Editing an antibody against a bacterial antitoxin

The target is a bacterial antitoxin, or possibly one domain of it. Its site combines helices bearing acidic and aromatic side chains with loops that present an arginine and a tyrosine-proline-histidine stretch.

Target sequence: MMDWREHIHSNPDILGGKPVVKGTRISVELILEYFADGCSMQDVLEAYPHITEAQVRAALAFAHDMVAEERTIAERRAA

Starting antibody Fv: VH: QVQLQESGPGLVKPSQTLSLTCSFSGFLFDNIFQGIGWIRQPSGKGLEWLAYIYADDTTYYNPSLKSRLTISKDTSKNQVSLKITSVTAADTAVYFCARADFNVIDYWGQGTLVTVSS VL: DIQMTQSTSSLSASVGDRVTITCRASQRIVHQAAWYQQKPGKAVKLLIYYADELDSGVPSRFSGSGSGTDYTLTISSLQQEDFATYFCQQSRSRPPTFGQGTKLEIK

In silico complex, binder last:
Amino acid sequence: MMDWREHIHSNPDILGGKPVVKGTRISVELILEYFADGCSMQDVLEAYPHITEAQVRAALAFAHDMVAEERTIAERRAA
Amino acid sequence: QVQLQESGPGLVKPSQTLSLTCSFSGFLFDNIFQGIGWIRQPSGKGLEWLAYIYADDTTYYNPSLKSRLTISKDTSKNQVSLKITSVTAADTAVYFCARADFNVIDYWGQGTLVTVSS
Amino acid sequence: DIQMTQSTSSLSASVGDRVTITCRASQRIVHQAAWYQQKPGKAVKLLIYYADELDSGVPSRFSGSGSGTDYTLTISSLQQEDFATYFCQQSRSRPPTFGQGTKLEIK
């Protein structure tokens, strides 16, 4: 699993603190929405000049960790 | 304060090459995610994107016009230039310089009218 | 190319009115919509990007919404300075393309 911390960050001055690709205002949410809408990796790379596959994969890794963290929190509450 | 100012010839004869210059200030053009380019608006018609050049010299052209367009930059003069070859009356328009942050167009110039007439 | 259509070319309204301007894309654009304000003698101004993100310094009476192919710009309480032409634009695919504009006129 790639370390998304190299590519993803939050800054309160950018989109109200949403997780974004570093140096940009491209949010993890927007990237996920492309894939949820049936778009390919190539579609995302065409939409955002100079974005790299590594940066897009980092957004996916971030989303994975957020889902995994939420599951862990829910398991603790049920116990 | 980001500013973009177009400069062009006003009048161009058919079949000649149209040359436009955008002078920019208020930012350094050294961020590879920033582009500067050109959008035009023929009288009574919609806006048409023409070309962008990014700080690392990556260029994008409108495919319908690509064979006639050349975009370039001169960072020592804070300028971006567009050439359109073999102009016709269809190239008569107001030409805007604009800046993009990735695919978001965040600043525009006031535009300069170019008329193609014999 | 993705076509952007603004079905209304002009709209009359009074100060204080709530105004909605609609734009339709010829295919889904994944929230890659922007809205611009154009006034005679002034530079075009970005209002909204990525469908609903307000650009810095834009008054909060402006908002954007939409998904898929249908996008809207709303001005919640029209001010005197808001009489202008408004364009939508998609940035899903190159070339970026624009709606033909909606001129907002005083009633």

Numbering is sequential along each chain, and antibody residues are marked heavy or light. All structures and binding changes here are computed predictions, not observations. Each round edits the parent, meaning the best design so far.

Light Tyr50, in CDR-L2, rests against target Leu30 and Tyr48. Would light p.Tyr50Met be expected to raise or lower binding? Neither; predicted binding is about the same, and the parent stays. Methionine leans on target Leu15 instead, and neighboring contacts shuffle, so one hydrophobic arrangement may substitute for another.

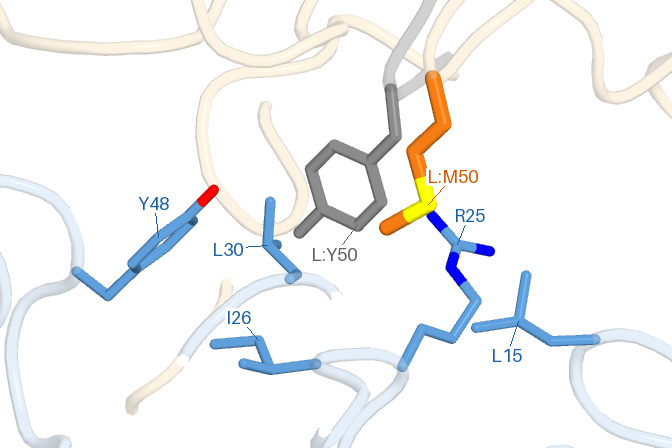
Light p.Tyr50Met, with the old side chain gray, the new one orange, and target residues including Leu15, Leu30 and Tyr48 blue. Dashes in these pictures mark polar contacts in a single prediction; the text follows the consensus of the predictions, so the two can differ.

Heavy Tyr54, in CDR-H2, lies against target Pro49 and His50. If only improvements are worth keeping, does heavy p.Tyr54Asn qualify? It doesn't; predicted binding is flat. Asparagine gives up the proline but still touches His50 and now hydrogen bonds to it. The polar gain plausibly offsets the lost ring contact.

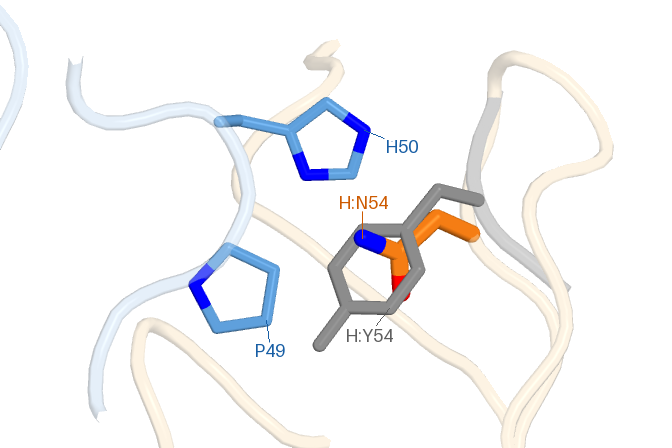
Heavy p.Tyr54Asn beside target Pro49 and His50.

Heavy Phe33, in CDR-H1, touches target Thr24 and His50. How does predicted affinity change with heavy p.Phe33Leu? It holds steady, and phenylalanine stays. Leucine keeps His50 and loses Thr24, suggesting that a smaller hydrophobic side chain suffices in this parent.

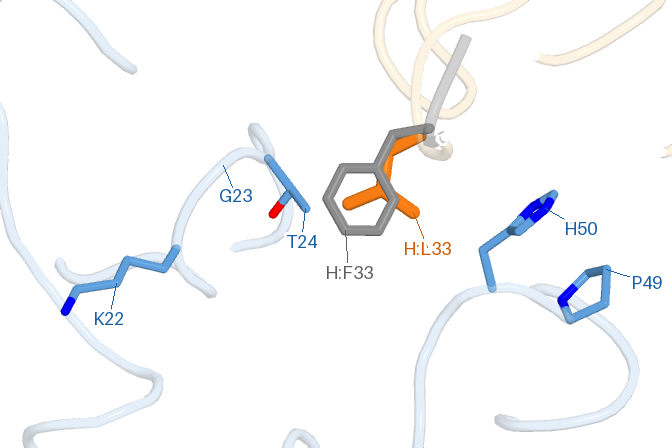
Heavy p.Phe33Leu near target Thr24, Pro49 and His50.

Heavy Phe102, in CDR-H3, sits among target Thr24, Ile26, Tyr48 and Pro49. Would heavy p.Phe102Arg be expected to raise or lower binding? Lower it, most likely, so the edit is dropped. The variant cannot be placed reliably on the target, leaving its contacts unknown. A long, positive side chain near target Arg25 could be unwelcome, but that is conjecture.

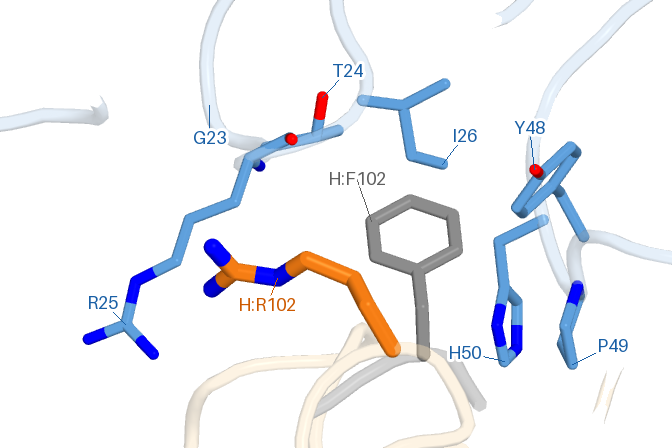
Heavy p.Phe102Arg with target Thr24, Arg25, Ile26, Tyr48 and Pro49.

Light Gln32, in CDR-L1, touches target Tyr34 and hydrogen bonds to target Tyr48. Does light p.Gln32Met qualify as an improvement? It doesn't; modelled binding is level, and the parent stands. Methionine lies against target Leu30, Tyr34 and Tyr48, so broader nonpolar contact seems to repay the missing hydrogen bond and no more.

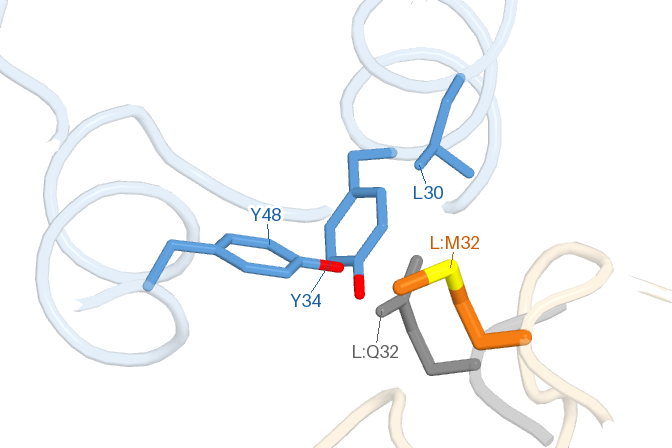
Light p.Gln32Met among target Leu30, Tyr34 and Tyr48.

Light Arg28, in CDR-L1, lies against target Asp37 and forms a salt bridge with it. What happens to predicted affinity with light p.Arg28Tyr? It falls, and arginine is retained. The modelled complex is too uncertain to show what tyrosine touches, but a neutral ring cannot make a salt bridge, which is the likely cost.

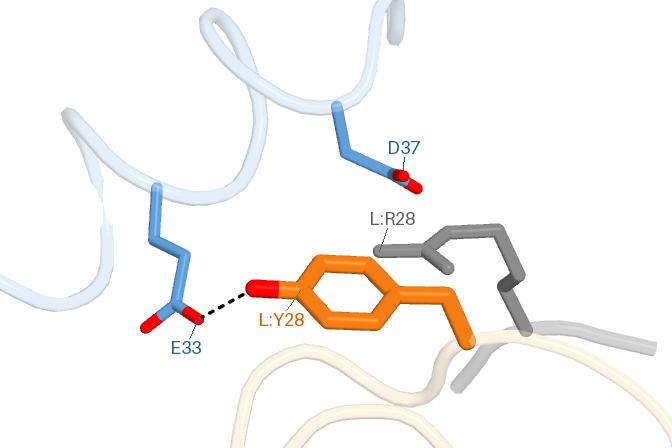
Light p.Arg28Tyr with target Glu33 and Asp37.

Heavy Thr58, in CDR-H2, only grazes target His50. Should heavy p.Thr58Asn strengthen or weaken predicted binding? Neither, most likely, and threonine stays. Asparagine does hydrogen bond to His50. That histidine already has polar partners in heavy Asp56 and the backbone of heavy Ile32, so another may add little.

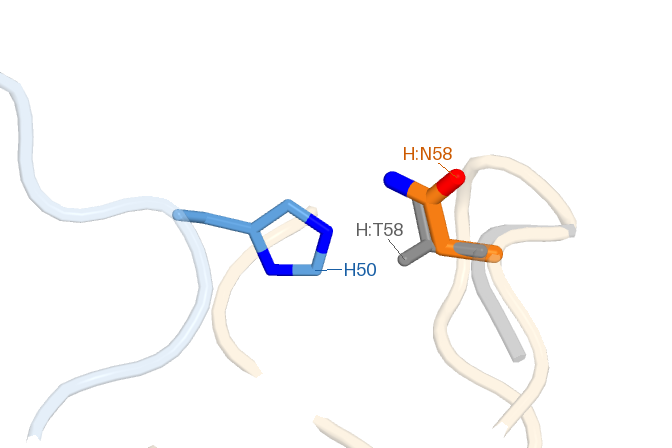
Heavy p.Thr58Asn next to target His50.

Heavy Phe102 still holds its ring against target Thr24, Ile26, Tyr48 and Pro49. Does heavy p.Phe102Ser earn a place in the design? It does; predicted binding goes up by a large margin, and this variant becomes the parent. Serine hydrogen bonds to the backbone of target Arg25 and nestles against Arg25 and Ile26. Heavy Asn31 gains a hydrogen bond to the backbone of target Gly23, and heavy Phe33 now reaches target Ile26 and Ile51, although light Gln32 loses target Tyr34. A small polar residue probably lets the heavy loops settle closer than either bulky phenylalanine or arginine allows.

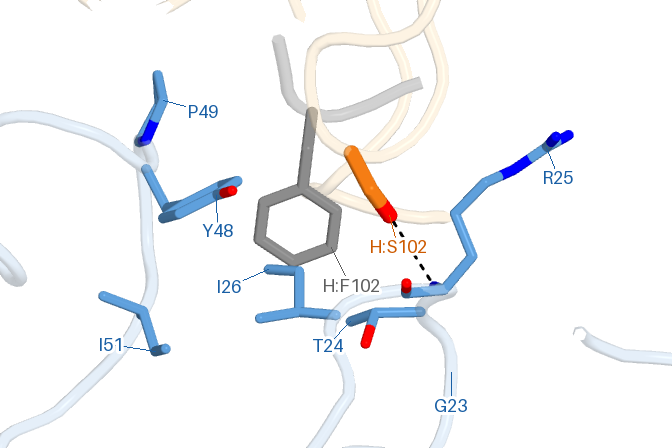
Heavy p.Phe102Ser with target Gly23, Arg25, Ile26 and Ile51.

Heavy Asp106, in CDR-H3, makes a salt bridge with target Arg25. How does predicted affinity respond to heavy p.Asp106Ala? It falls, and the edit is set aside. Alanine has no lasting contact with the target. Light Tyr49 picks up a hydrogen bond to Arg25, but a neutral partner apparently cannot replace the carboxylate.

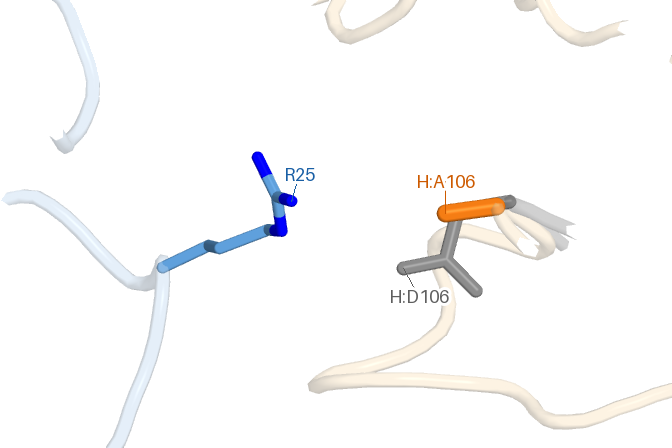
Heavy p.Asp106Ala beside target Arg25.

In the current parent, heavy Phe33 touches target Thr24, Ile26, His50 and Ile51. Would heavy p.Phe33Leu be expected to raise or lower binding here? Lower it, and by a lot, so phenylalanine stays. Leucine keeps Thr24 and His50 but misses the isoleucines, and heavy Asn31 loses its bond to target Gly23. The same edit is neutral alongside heavy Phe102, which suggests that the ring matters once heavy Ser102 lets it reach further. A position's tolerance can depend on its neighbors.

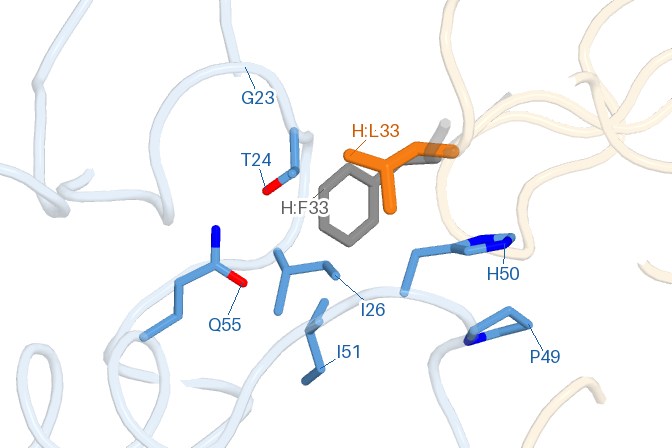
Heavy p.Phe33Leu with target Thr24, Ile26, His50 and Ile51.

Heavy Asp56, in CDR-H2, hydrogen bonds to target His50. With room only for gains, does heavy p.Asp56His qualify? It doesn't; predicted binding goes down. The new histidine finds no stable partner on the target, while heavy Thr58 switches from touching His50 to hydrogen bonding with it. A compact, negative acceptor probably suits the target's imidazole better than another ring does.

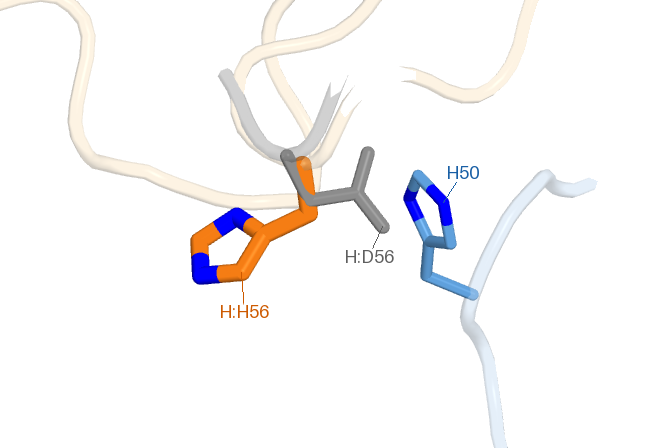
Heavy p.Asp56His next to target His50.

Heavy Asp101, in CDR-H3, lies along target Arg25 and forms a salt bridge with it. What does heavy p.Asp101Leu do to predicted affinity? It lowers it, and aspartate stays. Leucine still touches the arginine but cannot pair with its charge. Heavy Ser102 also stops resting on Arg25, and heavy Phe33 loses target Ile26. As at heavy position 106, the negative charge appears to matter.

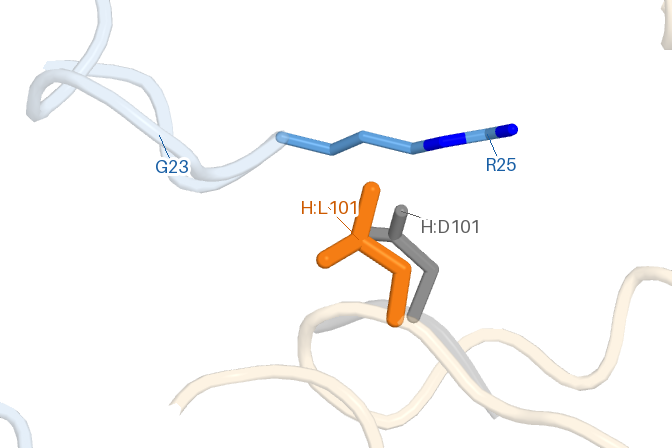
Heavy p.Asp101Leu with target Gly23 and Arg25.

Light Tyr50 now touches target Arg25 and Leu30 and hydrogen bonds to the Arg25 backbone. Would light p.Tyr50Arg be expected to raise or lower binding? Lower it, most likely, so the parent stands. The new arginine keeps the backbone bond and Leu30 but no longer lies against target Arg25. Since uncharged methionine is tolerated here, albeit in an earlier parent, repulsion between like charges is a reasonable suspect.

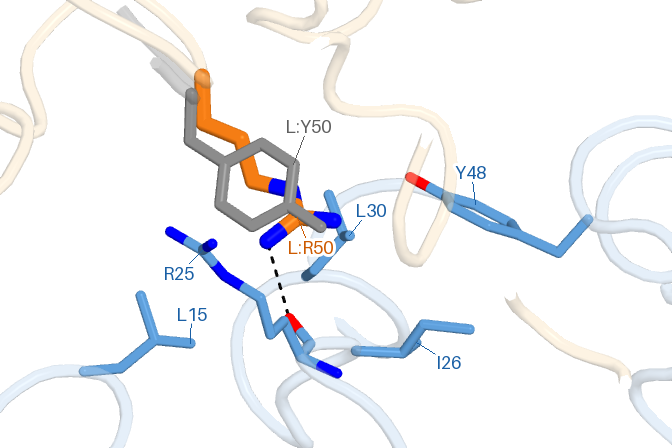
Light p.Tyr50Arg near target Leu15, Arg25 and Leu30.

Light His31, in CDR-L1, touches target Glu33 and hydrogen bonds to it. Is light p.His31Lys worth keeping? It is; predicted binding goes up, and the variant becomes the parent. Lysine merely brushes Glu33. Light Gln32 regains target Tyr34, while heavy Phe33 loses target Ile26 and light Tyr50 loses its backbone bond. These contacts do not explain the gain, though longer-range attraction to the acidic helix may contribute.

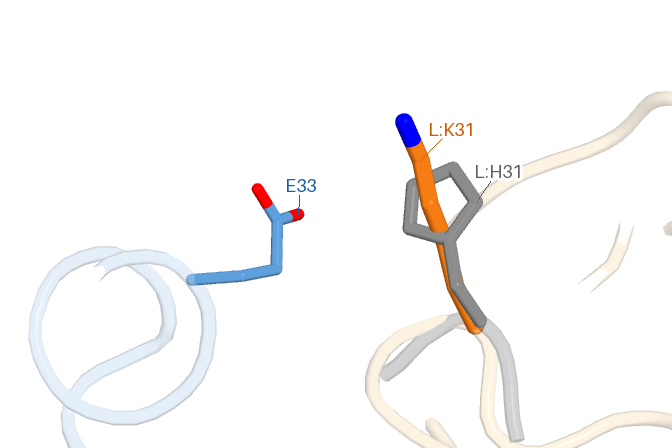
Light p.His31Lys beside target Glu33.

Light Gln32 now rests on target Leu30 and Tyr34 and hydrogen bonds to target Tyr48. How does predicted affinity change with light p.Gln32Asp? It rises, and the edit is carried forward. Aspartate gives up Leu30, still touches Tyr34, and hydrogen bonds to both Tyr34 and Tyr48. Tyrosine hydroxyls are good donors to a carboxylate, which may explain why aspartate helps where nonpolar methionine, in an earlier parent, only breaks even.

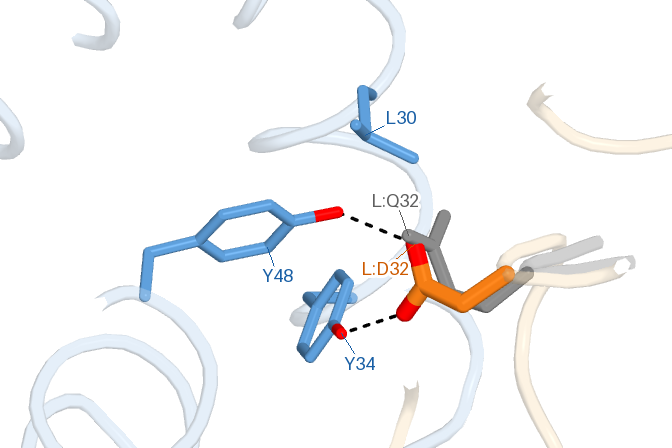
Light p.Gln32Asp among target Leu30, Tyr34 and Tyr48.

Heavy Tyr60, in CDR-H2, leans on target Pro49. Does heavy p.Tyr60Phe qualify as a gain? It doesn't; predicted binding is flat, and tyrosine stays. Phenylalanine meets the proline too, so the hydroxyl seems dispensable.

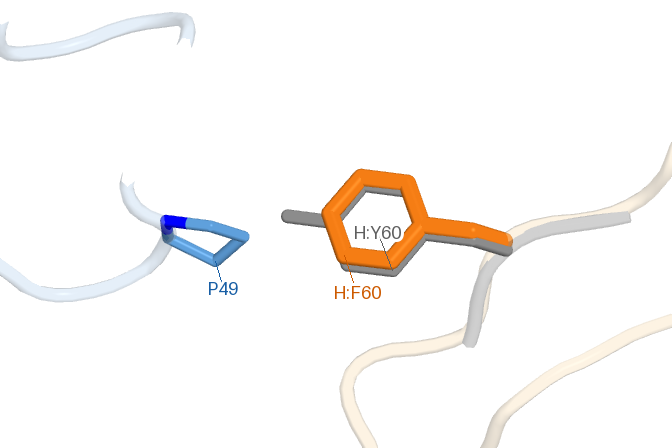
Heavy p.Tyr60Phe next to target Pro49.

The best design overall carries heavy p.Phe102Ser, light p.His31Lys and light p.Gln32Asp. Its predicted binding is far better than that of the starting antibody, and its interface is modelled with confidence.

Final design: VH: QVQLQESGPGLVKPSQTLSLTCSFSGFLFDNIFQGIGWIRQPSGKGLEWLAYIYADDTTYYNPSLKSRLTISKDTSKNQVSLKITSVTAADTAVYFCARADSNVIDYWGQGTLVTVSS VL: DIQMTQSTSSLSASVGDRVTITCRASQRIVKDAAWYQQKPGKAVKLLIYYADELDSGVPSRFSGSGSGTDYTLTISSLQQEDFATYFCQQSRSRPPTFGQGTKLEIK

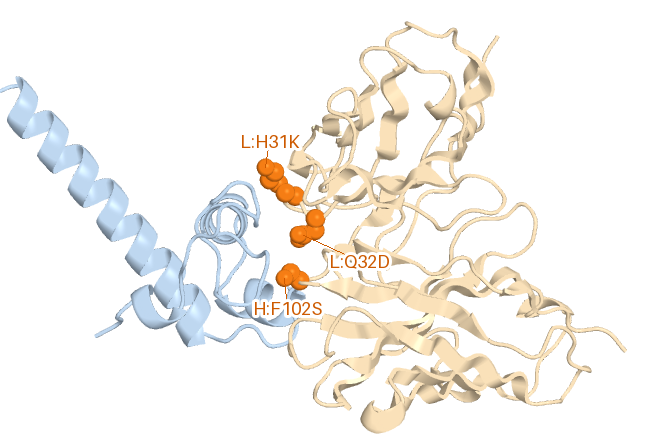
The whole final complex, with the target pale blue, the antibody pale orange, and side chains that differ from the start as orange spheres.

Against this target, the predictions favor a binder that meets target Arg25 with acids at heavy 101 and 106 and reaches its backbone with a small polar residue, serine, at heavy 102. With that serine present, they strongly favor phenylalanine over leucine at heavy 33, against target Thr24, His50 and Ile51. Aspartate at heavy 56 is the preferred partner for target His50, whereas heavy 54, 58 and 60 accept the replacements tried with little predicted change.

On the light chain, the predictions favor arginine at 28 opposite target Asp37, lysine at 31 near target Glu33, aspartate at 32 to accept hydrogen bonds from target Tyr34 and Tyr48, and an uncharged side chain at 50. They argue against bulk at heavy 102, added positive charge near target Arg25, and trading the salt bridges to target Arg25 or Asp37 for neutral side chains.